# Fitting a nanobody to bacterial acylphosphatase

This site on bacterial acylphosphatase poses a mixed chemical problem. A loop with exposed backbone groups and a positively charged arginine lie beside aromatic rings and prolines. A binder has to cover the greasy surface while replacing the hydrogen bonds that polar groups lose when water leaves.

The target sequence is: MATTRAHIVVSGRVQGVFYRYSAVEEATRLGLSGWVKNLRDGRVEAVAEGERDAVERFVEWCRRGPPSAHVEKLDVDWEAPTGEFRGFETRY

The starting nanobody (VHH) is: EVQLVESGGGLVQAGGSLRLFCAASGFTVSGAIFAWLRQAPGKRREWVALILGDDGLWYADSVKDRFTISRDNAKNTVSLQMNSLKPEDTAIYFCARDLENDEVLWGQGTQVTVSS

In silico complex, binder last:
Amino acid sequence: MATTRAHIVVSGRVQGVFYRYSAVEEATRLGLSGWVKNLRDGRVEAVAEGERDAVERFVEWCRRGPPSAHVEKLDVDWEAPTGEFRGFETRY
Amino acid sequence: EVQLVESGGGLVQAGGSLRLFCAASGFTVSGAIFAWLRQAPGKRREWVALILGDDGLWYADSVKDRFTISRDNAKNTVSLQMNSLKPEDTAIYFCARDLENDEVLWGQGTQVTVSS
Repeated sequence: MATTRAHIVVSGRVQGVFYRYSAVEEATRLGLSGWVKNLRDGRVEAVAEGERDAVERFVEWCRRGPPSAHVEKLDVDWEAPTGEFRGFETRY
Repeated sequence: EVQLVESGGGLVQAGGSLRLFCAASGFTVSGAIFAWLRQAPGKRREWVALILGDDGLWYADSVKDRFTISRDNAKNTVSLQMNSLKPEDTAIYFCARDLENDEVLWGQGTQVTVSS
């Protein structure tokens, strides 16, 4: 029942591989809010907020990504939730 | 601008074959990552096949050894050869390209119907 927030940075072959699209689909299926974006250095950044079990499942999905991705590193910081997001969207 | 246009869908008997085409305009297919996805009525869109920039390939288990994704740089197309078709392959098939600084670029979809 606890609400939590994860700040996630993904390294590897993760841009142009449908990672953002797939993250939106997965986060939405899990009922999470937040965003995902491509960083200029080639990494993907995401913030996911919601029910703790759902956020944890989303983090585990991020370690794999879509089939086209090759994730080499996942950095996760757990943060206090803010309630600031509605839905889960791609940011630019 | 940039566009994907699909063709080749239709009605086919179980066991038959079809070839789908995805024509790209506004960018070249060489070195780009493309996906085919499909959506059957009442179901979520699912991955079918991917071709990576280095021509690495990925297929969903349900189509492995029956479908082949390929790239034709001269014609600027990506294609999906579908053999040994089954009624469960009936779906709208979509070609897609991840535009790194924009949303996913989708084709309009092409209907494939496999009758028994």

Every structure here is computed, and every verdict on binding is a prediction from the modelled interface, not a measurement. Numbering runs sequentially along each chain rather than by an antibody scheme, and residues belong to the binder unless marked as the target's.

At the start, Ala35 in CDR1, Leu50 in CDR2, framework Trp47, and Ala96, Asp98 and Val104 in CDR3 surround target Phe18. CDR2 also covers target Pro67 and Ser68, while the CDR3 backbone hydrogen-bonds to target Arg20, Asn38 and Tyr92. Each round makes substitutions in the best design so far, called the parent.

## CDR3 and CDR1 around target Phe18

Round 1 tries D98L+L99F in CDR3. Asp98 hydrogen-bonds to the backbone of target Val17 and Phe18 and forms a salt bridge with target Arg20, which the Leu99 backbone also engages. The design scores far below the parent. Leu98 still rests against target Gly16 and Phe18 but makes no polar bonds, and Phe99 has no lasting contact. Losing the carboxylate is the likely cause, though the pair does not separate the effects.

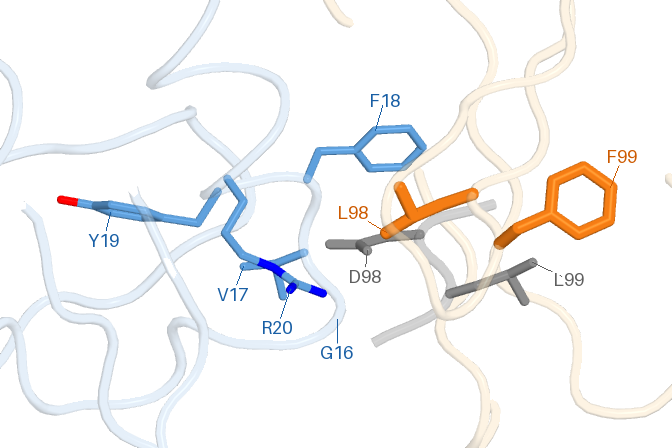
D98L+L99F beside target Gly16 through Arg20, with old side chains in gray, new ones in orange and target residues in blue. Here and below, any dashes link polar atoms that lie close in one sampled model; the text goes by what most predictions agree on, which may be fewer bonds.

Round 2 brings I33L+E100V. Ile33 in CDR1 only grazes target Gly16, Val17 and Phe18, while Glu100 in CDR3 lies against target Gln15 and Gly16. The predicted effect is positive, and this design becomes the parent. Leu33 settles against target Val17 and Phe18. Val100 retains the contact with target Gln15 and the backbone hydrogen bonds to target Arg20 and Asn38. Closer hydrophobic packing may explain the gain, but either substitution could be responsible.

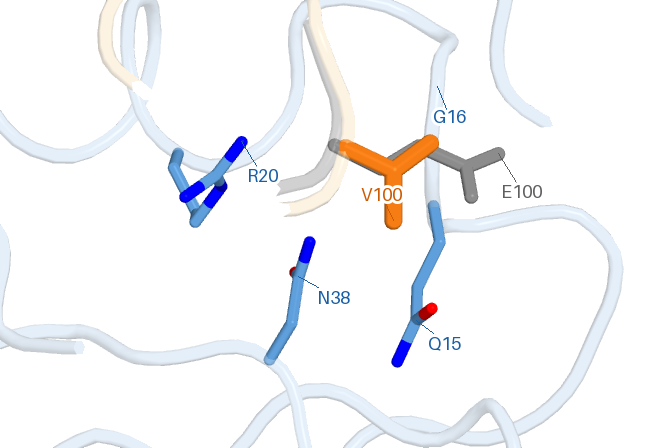
E100V with target Gln15, Gly16, Arg20 and Asn38.

In round 3, L33I+R97L restores isoleucine where Leu33 meets target Val17 and Phe18, and replaces a CDR3 arginine that skims target Phe18. The result scores below the parent. Ile33 now touches the same residues as leucine, and Leu97 stays marginal, so the contacts do not explain the drop.

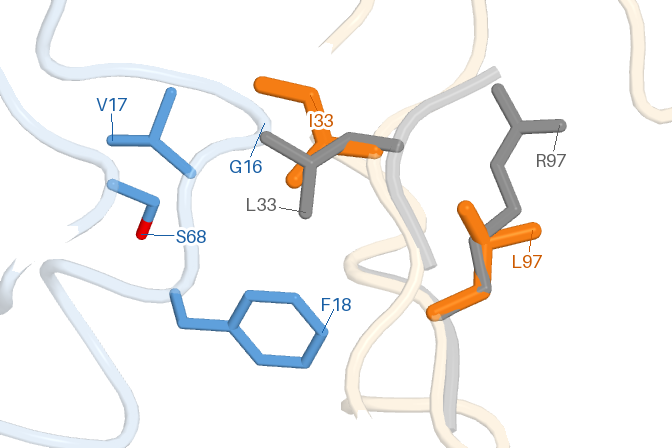
L33I+R97L near target Gly16, Val17, Phe18 and Ser68.

Round 4, L33F+D98A, changes that same leucine and the aspartate bonded to the target's loop backbone and Arg20. The predicted effect is strongly negative. Phe33 touches target Val17 and Ser68 but not Phe18. Ala98 keeps only its packing with target Phe18, and the Leu99 backbone lets go of target Arg20. Stripping away polar partners probably hurts, and the bulkier ring may add to the cost.

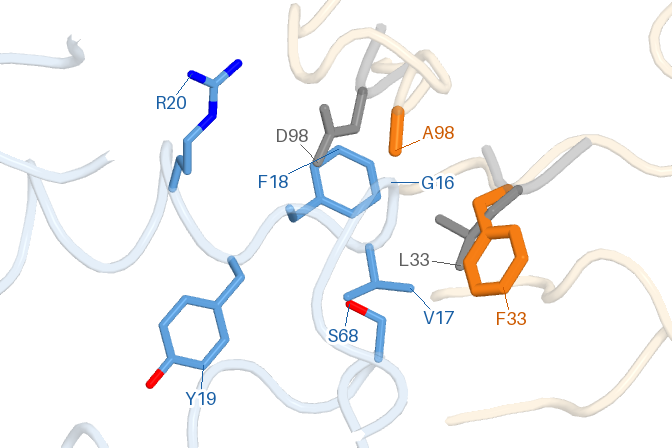
L33F+D98A with target Gly16 through Arg20 and Ser68.

Round 5 makes V104Q alone, at a CDR3 valine lying against target Phe18 and Tyr21. It scores below the parent. Gln104 reaches both rings, so the difference seems to be chemical: an amide is costly to pull out of water when it gains no hydrogen bond in return.

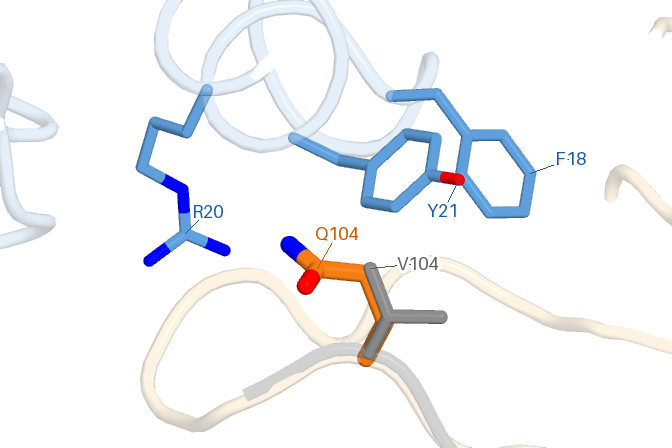
V104Q beside target Phe18, Arg20 and Tyr21.

Round 6 combines A35I+V100W. Ala35 touches target Phe18, and Val100 touches target Gln15. The design falls far below the parent. Both contacts survive and Trp100 adds target Gly16, while Trp47 trades target Tyr21 for Pro66. That shift suggests the added bulk changes how the binder sits, although neither substitution can be singled out.

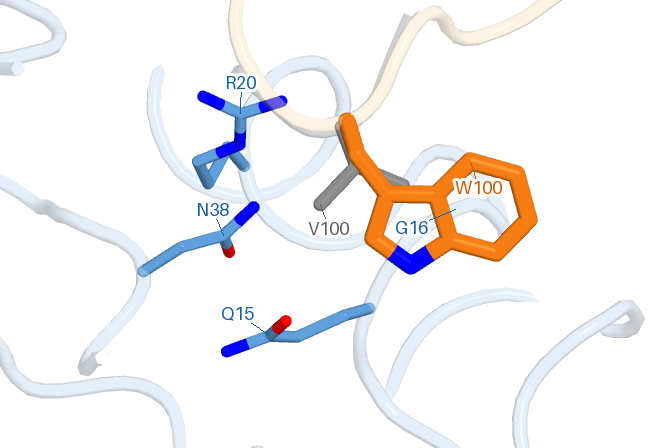
V100W with target Gln15, Gly16, Arg20 and Asn38.

## The outer face of CDR3

Round 7 tests N101D, at an asparagine that only brushes target Arg20 and Tyr92. The predicted effect is about neutral, and the parent stays. Asp101 makes just a glancing contact with target Tyr92, so its charge probably remains in water.

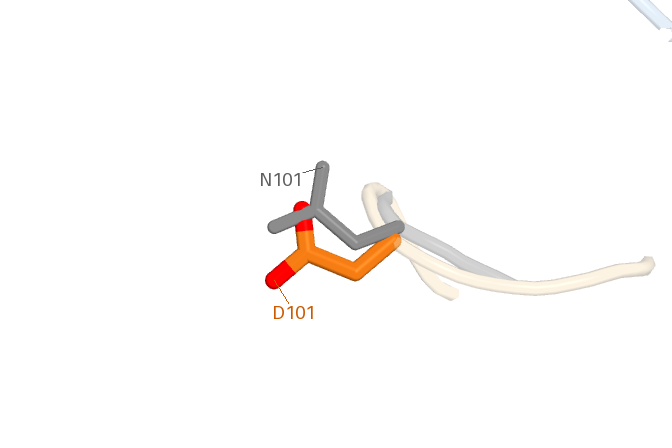
N101D, with no target residue near enough to be drawn.

Round 8 tries L99I, where leucine engages target Arg20 through its backbone. The design scores about level with the parent and is not kept. Ile99 makes the same hydrogen bond, which plausibly explains why a similar side chain changes little.

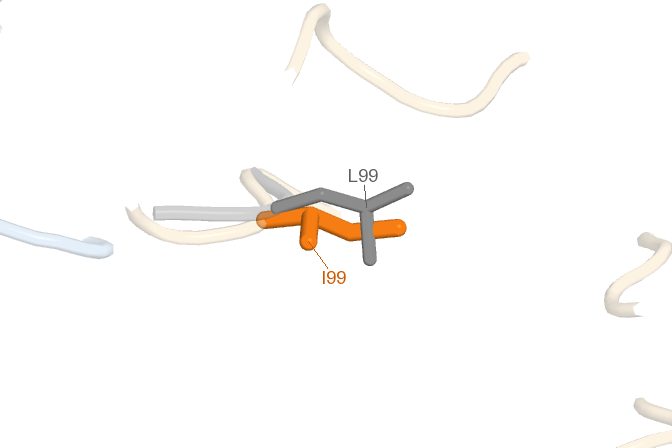
L99I, with no target residue within drawing range.

## CDR1 and CDR2 toward target Ser68

Round 9 introduces L33D at the leucine covering target Val17 and Phe18. The predicted effect is large and negative. Asp33 abandons both for a salt bridge with target Arg13. The new ion pair apparently cannot repay the lost hydrophobic burial, a reminder that an attractive contact must be weighed against what it replaces.

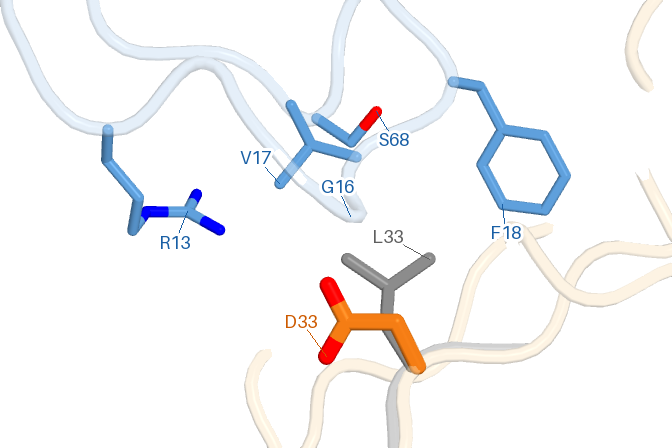
L33D among target Arg13, Val17, Phe18 and Ser68.

Round 10 makes L52F in CDR2. Leu52 touches target Ser68 in the starting design but has no consistent contact in the current parent. The variant scores above the parent and replaces it. Phe52 lies against target Ser68, and Trp47 gains target Pro66. The larger, flat side chain probably spans a gap that leucine fills unreliably.

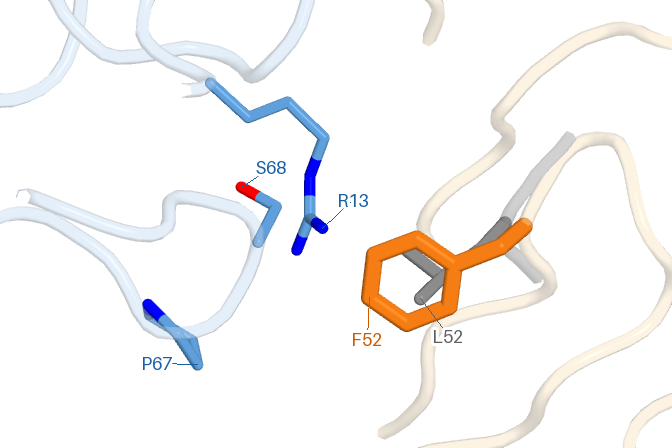
L52F near target Arg13, Pro67 and Ser68.

## The surface facing target Gly16 to Arg20

Round 11 pairs L33Y+A35I in CDR1, where both old residues contact target Phe18 and Leu33 also meets target Val17. It scores far below the parent. Tyr33 hydrogen-bonds to target Arg13 and touches target Val17 and Ser68. Ile35 stays on target Phe18, but positions 33 and 96 lose it, and Leu50 loses target Pro67. Crowding around the target's ring is a reasonable inference.

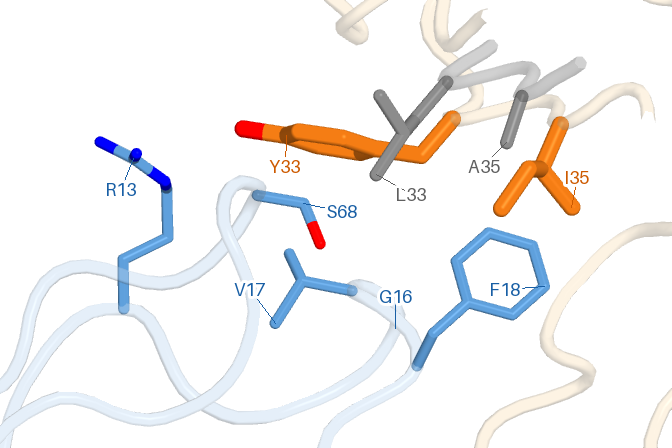
L33Y+A35I with target Arg13, Val17, Phe18 and Ser68.

Round 12 tests D98Y by itself, replacing the aspartate that bonds to the target's Val17 and Phe18 backbone and to its Arg20. The predicted effect is strongly negative. Tyr98 touches only target Gly16, and the backbones of Leu99 and Val100 lose their hydrogen bonds to the target. Asp102 picks up a salt bridge with target Arg20 and a hydrogen bond to target Asn38, evidently too little to compensate. Together with the leucine and alanine variants, this suggests that a compact carboxylate satisfies the target's backbone amides and helps position CDR3.

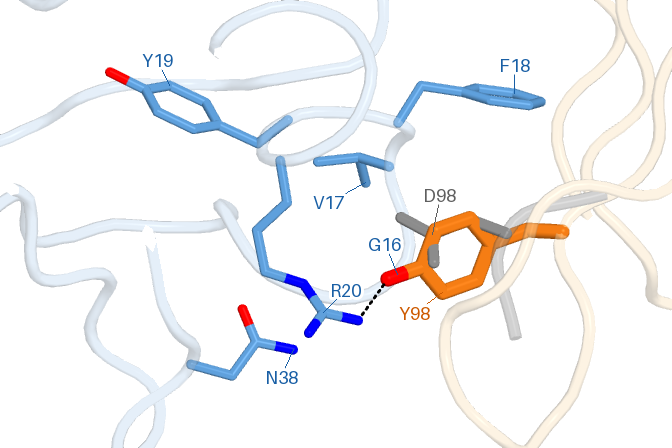
D98Y beside target Gly16 through Arg20 and Asn38.

Round 13 applies L33R+E103F. Leu33 covers target Val17 and Phe18, and the backbone of Glu103 in CDR3 hydrogen-bonds to target Tyr92. The design lands far below the parent. Arg33 keeps only target Val17, while Phe103 loses the hydrogen bond and scarcely reaches target Tyr92. Either loss could contribute.

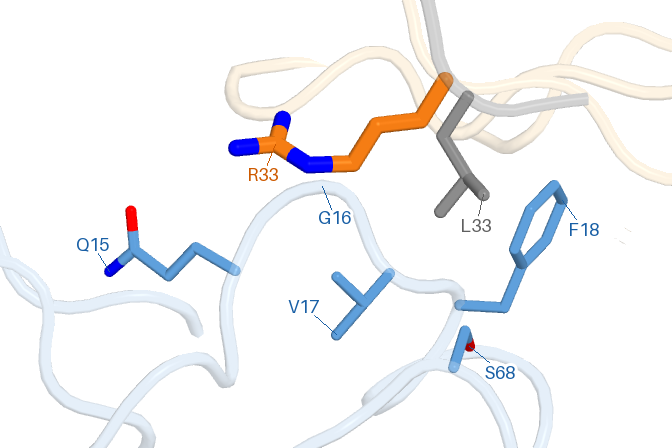
L33R with target Gln15 through Phe18 and Ser68.

Round 14 makes A35F+W58F, at the alanine against target Phe18 and the CDR2 tryptophan against target Pro67. A large negative effect is predicted. Phe58 keeps its contact, and Phe35 touches target Phe18 and Ser68. However, Trp47 loses target Phe18 and Pro66, and Glu103 loses its bond to target Tyr92. The ring at 35 may displace its neighbors, though the smaller ring at 58 could also matter.

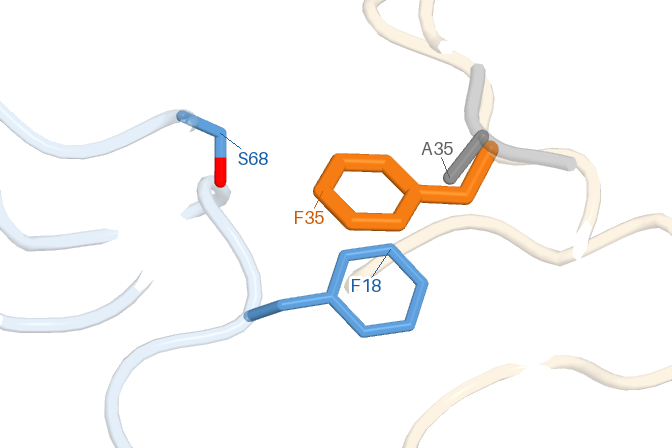
A35F beside target Phe18 and Ser68.

## The CDR3 backbone and the Phe18 pocket

Round 15 tries L99R+D102E, at CDR3 residues that both hydrogen-bond to target Arg20 through their backbones. The predicted effect is positive, and both substitutions pass into the parent. Arg99 and Glu102 make the same bonds as before, so the contacts offer no explanation. A change in the loop's own shape or charge balance is possible.

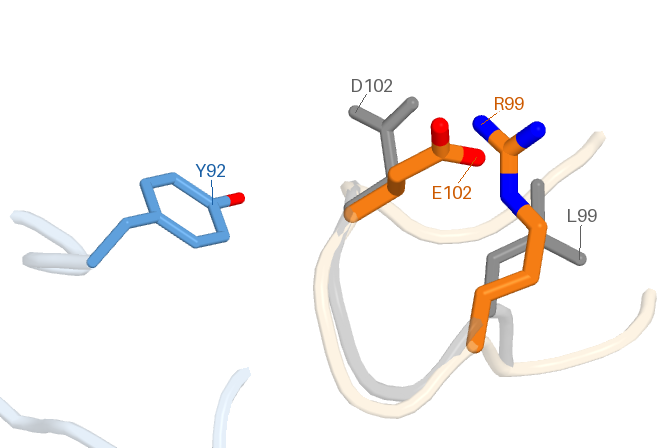
L99R+D102E with target Tyr92.

Round 16 introduces A35W+A96L, enlarging alanines in CDR1 and CDR3 that both touch target Phe18. The variant scores far below the parent. Both new residues still meet that ring, Trp35 adds target Pro67, and framework Arg45 hydrogen-bonds to target Tyr21. Yet Trp47 loses target Phe18, and Glu102 loses its bond to target Arg20. The pocket appears overfilled.

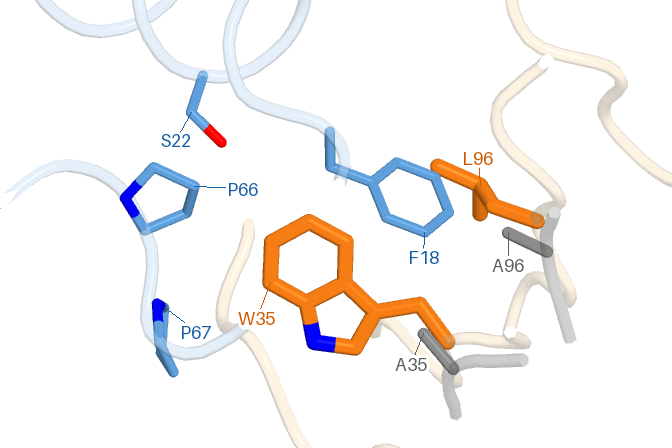
A35W+A96L among target Phe18, Ser22, Pro66 and Pro67.

Round 17 tests L50F+V100A. Leu50 rests on target Pro67 and Ser68, and Val100 on target Gln15. The predicted effect is negative. Phe50 adds target Phe18, whereas Ala100 keeps its backbone bonds but no longer reaches target Gln15. Glu102 also releases target Arg20. These losses may outweigh the added contact, or the new ring may itself fit poorly.

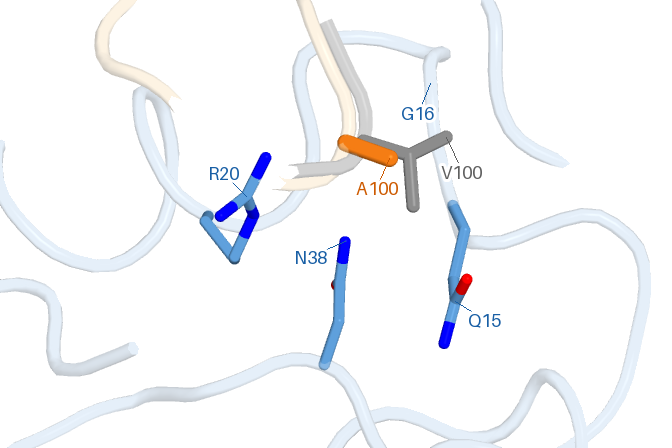
V100A with target Gln15, Gly16, Arg20 and Asn38.

## The whole interface

The best design comes from round 15 and carries I33L+L52F+L99R+E100V+D102E. It scores far above the start, and its interface is predicted with confidence.

Its sequence is: EVQLVESGGGLVQAGGSLRLFCAASGFTVSGALFAWLRQAPGKRREWVALIFGDDGLWYADSVKDRFTISRDNAKNTVSLQMNSLKPEDTAIYFCARDRVNEEVLWGQGTQVTVSS

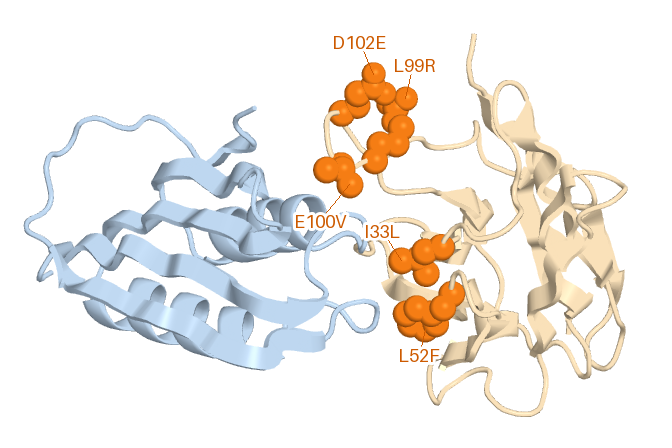
The final complex, with the target in pale blue, the binder in pale orange and side chains that differ from the start as orange spheres.

The predictions favor a polar anchor beside a close-fitting hydrophobic pocket. The anchor is Asp98, which meets the backbone of target Val17 and Phe18 and the charge of target Arg20. Nearby, positions 99, 100, 102 and 103 bond to the target through their backbones and allow some side-chain variation. Arg99 with Glu102 is favored as a pair, as is Val100 with Leu33.

Around target Phe18, the models prefer leucine at 33, nonpolar valine at 104 and small alanines at 35 and 96, with Trp47 completing the pocket. The case for the alanines is less direct, because they change only alongside other residues. Toward target Pro67 and Ser68, an aromatic ring at 52 is favored next to the retained Leu50 and Trp58.

The predictions argue against removing the carboxylate at 98, putting charge or an aromatic ring at 33, making 104 polar, or adding bulk at 35. At this site, a new contact seldom improves predicted binding if it disturbs the packing around target Phe18 or the hydrogen bonds to target Arg20.